Scientist: The target is a DUF4262 domain-containing protein from the Bacillus cereus group, with this sequence: MESFKQEQELRKKASLETFGWYTDVAEPIDVEQGILNMHTVGVEQTYKHKDFQIVVYMPPNLAHIFFSMLVERVKNGETIEVNKRYDDILENYDVYFVERTENGRNVLRMILPDKKGNFPEDEGYDPAFCNQLHEELLH

The starting binder is this nanobody: EVQLVESGGGQVETGGSLRLSCQASGSISLFNIMAWFRQRPGKEREFVATIDEVTDSITYGSSVKGRFTISRDNAKSTVYLQMNSLKPEDTAVYYCYAELLYSESWGQGTQVTVSS

Folding the sequences together gives this model.
């Protein structure tokens, strides 16, 4: 376990040096429901844009794909806006972003709809996605 | 849409072993869940084993725990079910299952027959 943690830190350092950012999986929001806390590190330092966050039941590799798409847009000069609906990030669905504070830094949290396309403000929203809007992430 | 194709089924005697494979058309590291189910003659489809990629956990049905092992090879986009100490009660059609963020897929099934 110790050598695995050291290997992870080396990969993060290498990714920062090569790409200017990396994906980090923090402590889960809800261990029983599998709600992960996944976020970028380095985007603000490297590109002067808020780091991103995803807090849903999804595999980290998928979250990394979304982060890579967002960072590519930022590299091309785009500023991702709060509360704007984006129909070109998640296939067949809109997403939007809210600002949250994580360990003293502001991040843009990507809010995903449920399988029916409902967002947290909609009636019938699947409660499995409700943790996305909670400001307190740690259990 | 992800396609799942099972292979490795067949006939084996009680106490024998078989290894099932499930080839996915996409990267399995993007799935929420990879699983095996089975349908025994005259019974409803039942859970056998699962890999939850989100929580990094593996779960087995009580009737197969200790005898069956689920595993994966991400480079080959393949999920496996190693079945040891097979019993006649394990005779079933075995189905590969994948759950993605917004969709799910089933394979066509592979027959496993365990003779006395």
């Amino acid at each position: 376990m110790e050598s695995f943690k050291q290997e992870q830190e080396l990969r993060k350092k290498a990714s920062l040096e090569t790409f200017g950012w990396y994906t980090d999986v923090a402590e889960p929001i809800d261990v029983e429901q599998g709600i992960l806390n996944m976020h970028t590190v380095g985007v603000e330092q490297t590109y002067k844009h808020k780091d991103f966050q995803i807090v849903v039941y999804m595999p980290p590799n998928l979250a990394h794909i979304f982060f890579s798409m967002l960072v590519e847009r930022v590299k091309n000069g785009e500023t991702i806006e709060v509360n704007k609906r984006y129909d070109d990030i998640l296939e067949n669905y809109d997403v939007y972003f809210v600002e949250r504070t994580e360990n003293g830094r502001n991040v843009l949290r990507m809010i995903l709809p449920d399988k029916k396309g409902n967002f947290p403000e909609d009636e019938g929203y699947d409660p499995a996605f409700c943790n996305q809007l909670h400001e307190e992430l740690l259990h | 849409e992800v396609q799942l194709v099972e292979s490795g089924g067949g006939q084996v005697e009680t106490g024998g072993s078989l290894r099932l494979s499930c080839q996915a058309s996409g990267s399995i590291s993007l799935f929420n869940i990879m699983a095996w189910f089975r349908q025994r003659p005259g019974k409803e489809r039942e859970f056998v084993a699962t890999i939850d990629e989100v929580t990094d956990s593996i779960t087995y049905g009580s009737s197969v725990k200790g005898r069956f092992t689920i595993s994966r090879d991400n480079a080959k986009s393949t999920v496996y079910l190693q079945m040891n100490s097979l019993k006649p009660e394990d005779t079933a059609v075995y189905y590969c299952y994948a759950e993605l963020l917004y969709s799910e897929s089933w394979g066509q099934g592979t027959q496993v027959t365990v003779s006395s």

How does it sit, numbering each chain sequentially rather than by an antibody scheme?

Colleague: All the structures and binding effects here come from computation, not measurement. In the binder's CDR1, S29 hydrogen-bonds to target N61, L30 lies against a helix there, and N32 touches target Y57. In CDR2, D52 hydrogen-bonds to that tyrosine, while E53 and V54 meet the loop around it. In CDR3, L101 touches target L62, and Y102 rests among neighboring target loops. Each variant is compared with the template, the best design so far.

Scientist: Binder V54 contacts target G34, L36, Y57, M58 and P59. Is predicted binding worse or better with V54→G?

Colleague: Worse. The glycine backbone hydrogen-bonds to target Y57, but the valine's contacts are gone. One polar bond probably cannot replace a side chain covering this largely nonpolar patch.

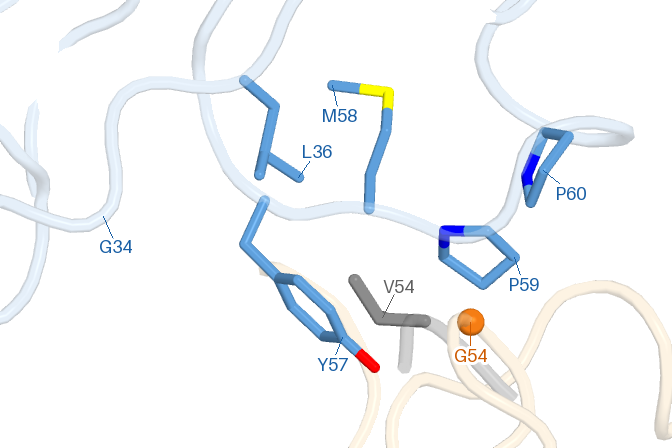
Binder V54→G beside target L36, Y57, M58 and P59, with the old side chain gray, the new one orange and target residues blue. Dashes in these pictures mark polar contacts in a single prediction; the text goes by what most predictions agree on, which may be fewer bonds.

Scientist: Binder Y102 touches target L90, Y93, P113, D114 and K115, and hydrogen-bonds to the P113 backbone. Is modelled binding gained or reduced with Y102→E?

Colleague: Sharply reduced, and the binder can't be placed reliably. Glutamate likely suits this spot poorly, trading a broad ring for a negative charge near nonpolar side chains and the target's acidic D114.

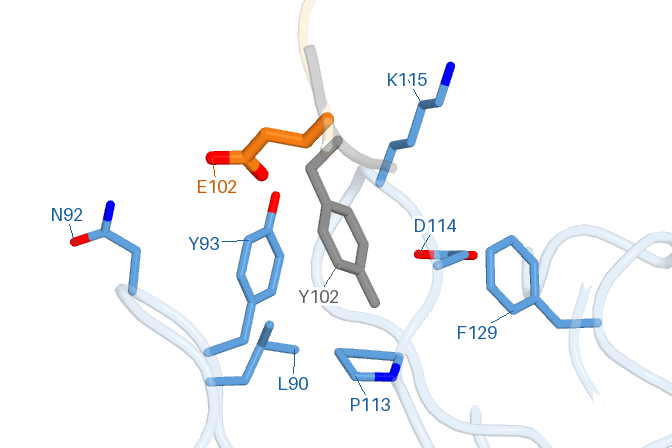
Y102→E laid onto the template's pose, with target L90, Y93, P113, D114 and K115.

Scientist: Binder N32 leans on target Y57. Say whether N32→Y raises predicted binding.

Colleague: It doesn't; it lowers it. The tyrosine touches target Y57, M58 and P59 and hydrogen-bonds to the Y57 backbone. However, binder D52 stops packing against target Y57, and binder V54 loses target L36, so the ring may crowd CDR2.

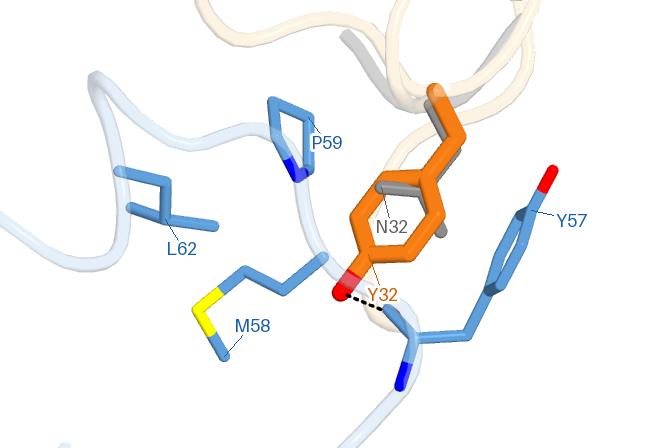
N32→Y with target Y57, M58, P59 and L62.

Scientist: Back to binder V54, on the patch from target G34 and L36 to P59. Is computed binding worse or better with V54→Q?

Colleague: Much worse. Glutamine keeps only target Y57 and P59. Binder S29 and D52 lose some packing too, though Y102 picks up target L112. Taken with glycine, this suggests the patch prefers something compact and hydrophobic.

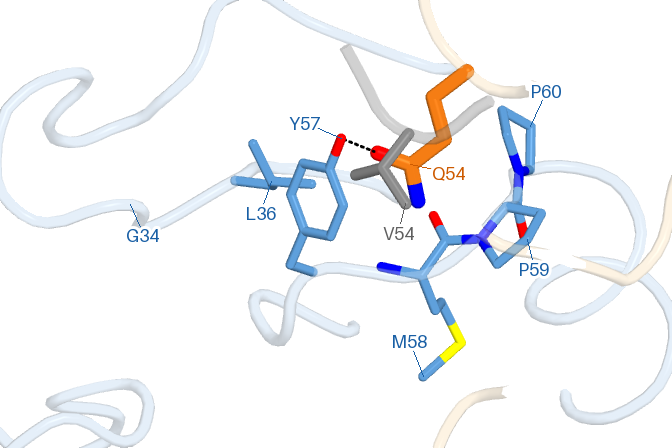
V54→Q with target G34, L36, Y57, M58 and P59.

Scientist: Binder L101 touches target L62. Is predicted binding gained or reduced with L101→G?

Colleague: Reduced. The binder shifts, leaving the glycine just grazing target V25, A26 and P28. Binder S29, L30 and Y102 each lose a contact, with target N61, L62 and D114 respectively. The leucine seems to brace the whole arrangement, and glycine may also loosen CDR3.

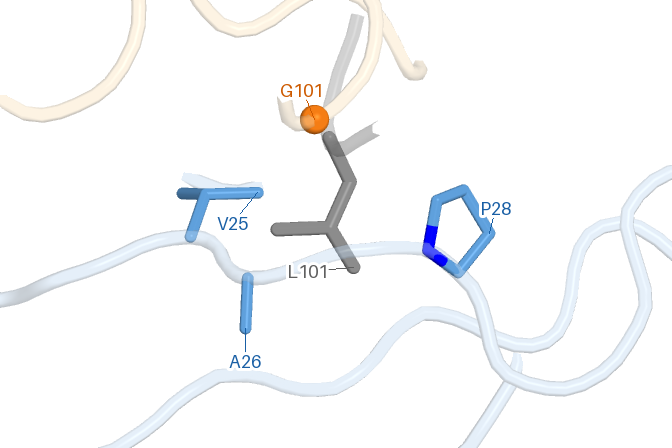
L101→G with the old binder laid onto the new pose, near target V25, A26 and P28.

Scientist: Binder Y102 has that hydrogen bond to target P113, with L90 and Y93 alongside. Say whether Y102→L raises modelled binding.

Colleague: It doesn't; it lowers it. Leucine touches target Y93, P113, D114, K115 and F129, but loses L90 and the hydrogen bond. Binder E99 gains a salt bridge with target K115, and binder L101 reaches target L112, yet these apparently don't make up for the tyrosine's fit.

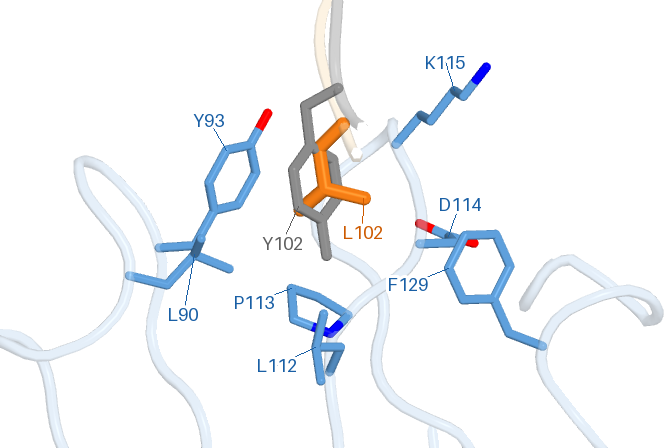
Y102→L with target L90, Y93, P113, K115 and F129.

Scientist: Binder L30 lies against N61, L62 and I65 on the target helix. Is predicted binding worse or better with L30→D?

Colleague: Worse. Aspartate hydrogen-bonds to target N61 but gives up the packing. Target L62 and I65 are hydrophobic, so a short, charged side chain is probably a poor cover for them.

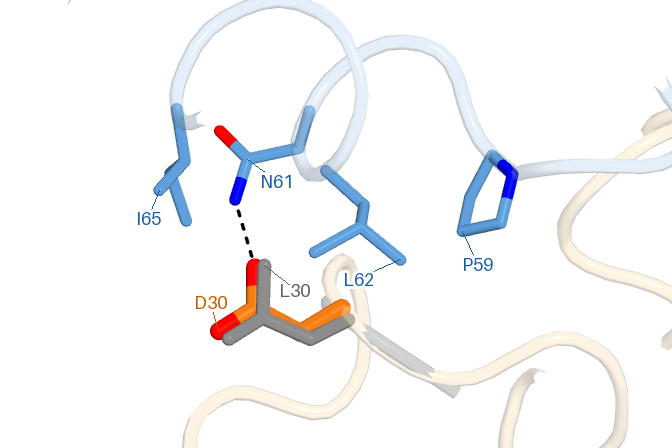
L30→D with target N61, L62 and I65.

Scientist: With the same leucine on the same helix, is computed binding gained or reduced with L30→F?

Colleague: Greatly reduced. Phenylalanine keeps the leucine's partners, binder N32 gains a hydrogen bond to the target's Y57 backbone, and binder L100 reaches target P59. Binder S29, though, loses its hold on target N61. The ring may disturb CDR1 in this template, but the contacts don't explain so large a drop.

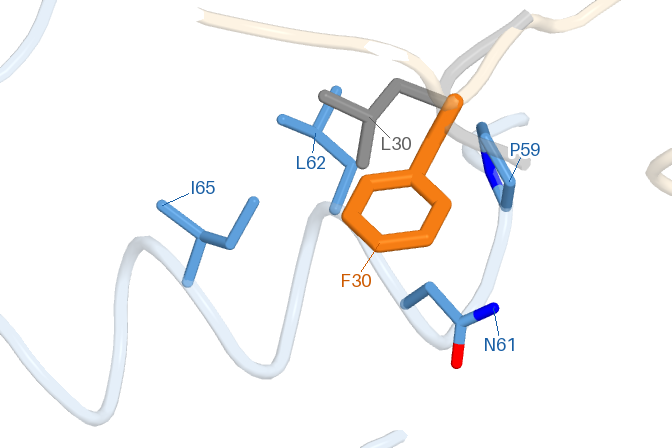
L30→F with target P59, N61, L62 and I65.

Scientist: Binder I33, in CDR1, only brushes target Y57. Say whether I33→S raises predicted binding.

Colleague: It does, and this variant becomes the template. Serine has no lasting contact with the target, so the effect looks indirect. Binder N32 trades its packing against target Y57 for a hydrogen bond to that residue's backbone, binder T55 now meets Y57, and binder L101 reaches target F129. A smaller side chain may let the neighboring loops settle.

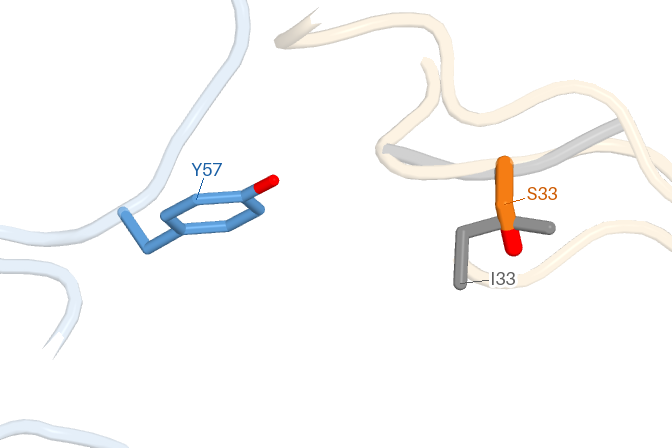
I33→S near target Y57.

Scientist: Binder F31 makes only glancing contact with target P59. Is modelled binding worse or better with F31→I?

Colleague: Much worse. Isoleucine grazes the proline too, but binder L30 loses target I65, and binder N32 loses its new hydrogen bond. The phenylalanine probably supports the shape of CDR1, positioning the residues on either side.

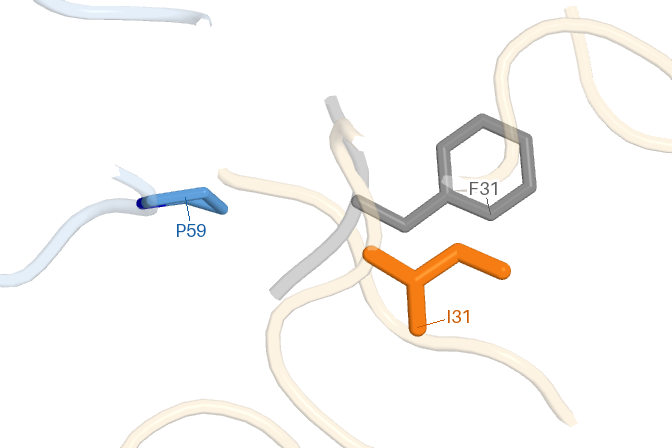
F31→I near target P59.

Scientist: Binder S29 hydrogen-bonds to target N61. Is predicted binding gained or reduced with S29→N?

Colleague: Neither; it's essentially unchanged, so the template keeps serine. Asparagine rests against target N61 without the hydrogen bond, which suggests that bond is dispensable here.

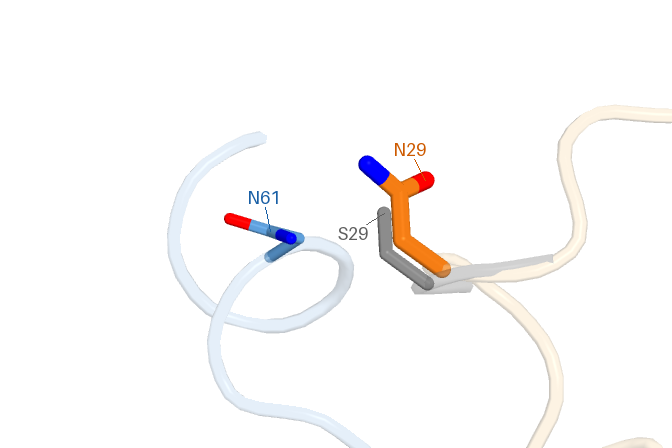
S29→N beside target N61.

Scientist: Binder L30 still touches target N61, L62 and I65. Say whether L30→F raises computed binding now that the template carries S33.

Colleague: It doesn't; binding is about flat, and leucine stays. The ring meets the same target residues, this time with no losses elsewhere. Perhaps S33 gives CDR1 room to accommodate it. The same swap can have very different costs in different backgrounds.

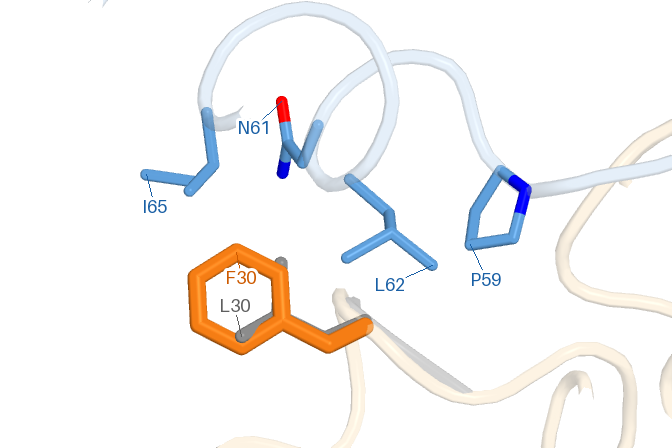
L30→F in the S33 background, with target P59, N61, L62 and I65.

Scientist: In this template, binder Y102 adds target L112 and F129 to its earlier partners and keeps its bond to the P113 backbone. Is predicted binding worse or better with Y102→F?

Colleague: Far worse, with no dependable pose. Only the hydroxyl is removed, which points to the hydrogen bond as important. That may not be the whole story, since leucine also lacked it and cost less, albeit in the starting design.

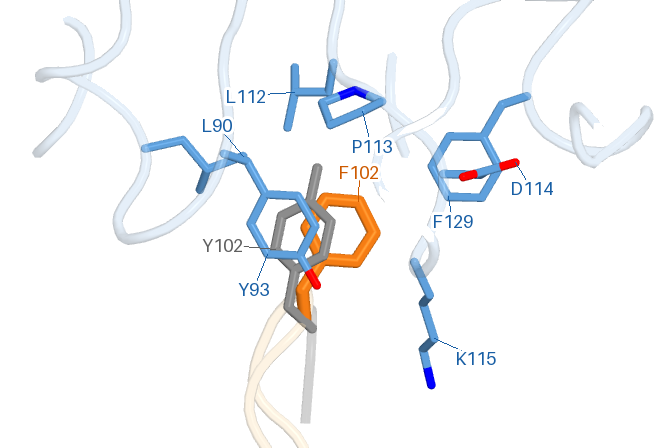
Y102→F with target L90, Y93, L112, P113 and F129.

Scientist: Given that tyrosine's contacts, from target L90 and Y93 to P113 and F129, is modelled binding gained or reduced with Y102→S?

Colleague: Heavily reduced, and again the placement is uncertain. Serine has a hydroxyl, but is presumably too short to put it in the same place or to fill the ring's space.

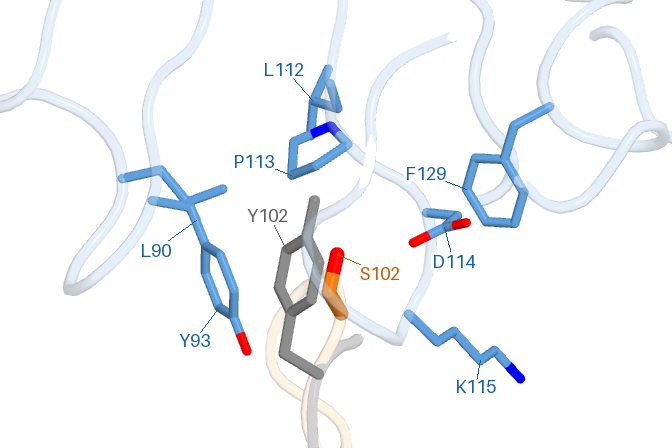
Y102→S with target Y93, P113, K115 and F129.

Scientist: For the same binder tyrosine among those target loops, say whether Y102→T raises predicted binding.

Colleague: It doesn't; it lowers it steeply, and no convincing pose emerges. Threonine's extra methyl offers little more reach than serine has, so it likely falls short in the same way.

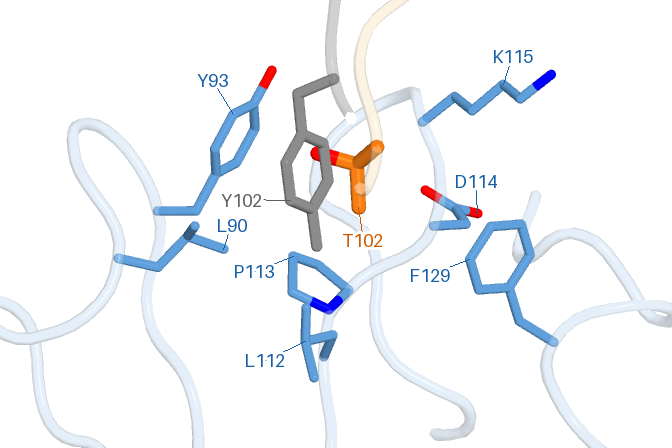
Y102→T with target L90, Y93, P113 and F129.

Scientist: Binder T55, in CDR2, sits against target Y57. Is computed binding worse or better with T55→I?

Colleague: Better, so I55 joins S33 in the template. Isoleucine keeps the same partner, although binder Y102 loses target L112. It is branched like threonine but larger and nonpolar, and plausibly makes a better surface for the Y57 ring.

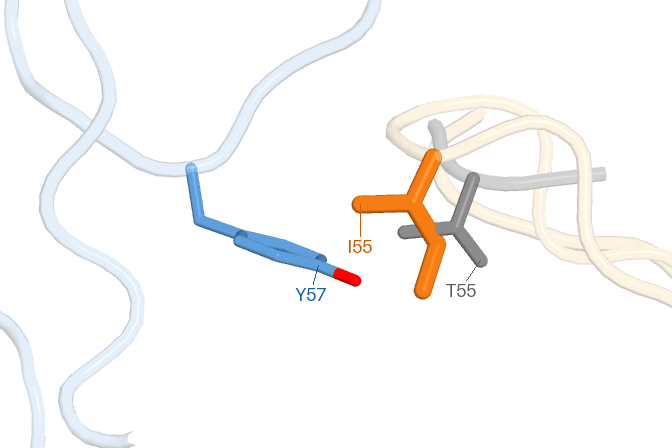
T55→I beside target Y57.

Scientist: Binder Y102 now touches target L90, Y93, P113, D114, K115 and F129, still bonded to the P113 backbone. Is predicted binding gained or reduced with Y102→W?

Colleague: Reduced. Tryptophan keeps all those partners, also hydrogen-bonds to that backbone, and adds target F66 and L112. The contacts don't account for the loss, though the larger ring may fit with some strain.

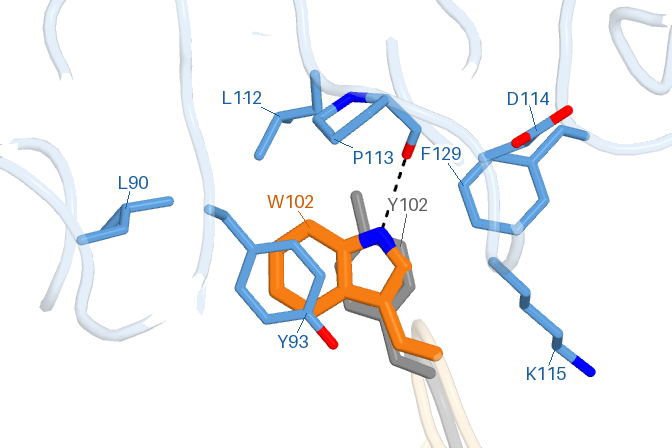
Y102→W with target L90, Y93, L112, P113 and F129.

Scientist: Binder S29 touches and hydrogen-bonds to target N61. Say whether S29→T raises modelled binding.

Colleague: It doesn't; binding is roughly level, and serine stays. Threonine preserves both interactions, and its methyl appears to add nothing.

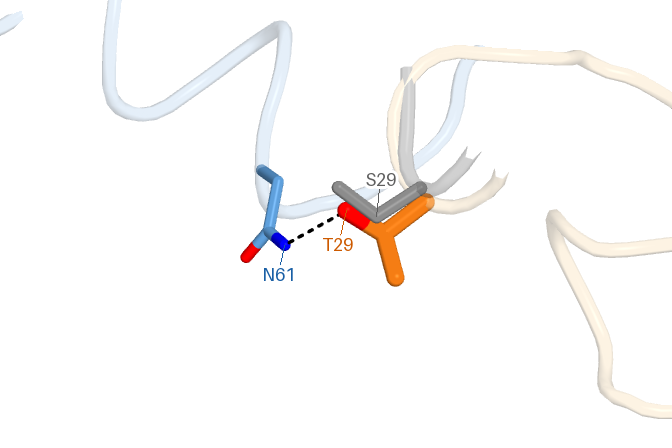
S29→T beside target N61.

Scientist: Which design comes out best overall?

Colleague: The one carrying I33→S and T55→I. Its predicted binding is far better than the start's, and its interface is modelled with confidence. Its sequence is: EVQLVESGGGQVETGGSLRLSCQASGSISLFNSMAWFRQRPGKEREFVATIDEVIDSITYGSSVKGRFTISRDNAKSTVYLQMNSLKPEDTAVYYCYAELLYSESWGQGTQVTVSS

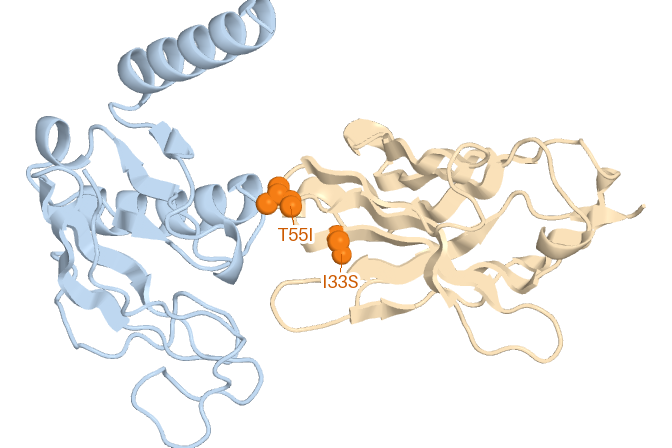
The whole final complex, with the target pale blue, the binder pale orange and the side chains that differ from the start as orange spheres.

Scientist: So what does this target want from a binder?

Colleague: The predictions favor nonpolar cover held in place by a few hydrogen bonds. Binder position 102 wants tyrosine, lying among target L90, Y93, P113 and F129 and bonded to the P113 backbone. Every replacement tried does worse, even the other aromatics.

Around target Y57, M58 and P59, they favor compact hydrophobic side chains, binder V54 and I55, with binder N32 and D52 hydrogen-bonding to Y57. Against the target helix at L62 and I65, they favor leucine at binder position 30, with binder L101 also covering L62. Away from the main contacts, F31 is worth keeping and serine beats isoleucine at 33, while position 29 accepts serine, asparagine or threonine.

They disfavor glycine at binder positions 54 and 101, polar or charged replacements such as Q54 and D30, and bulky swaps such as Y32 and W102, which touch more of the target yet are predicted to bind less well.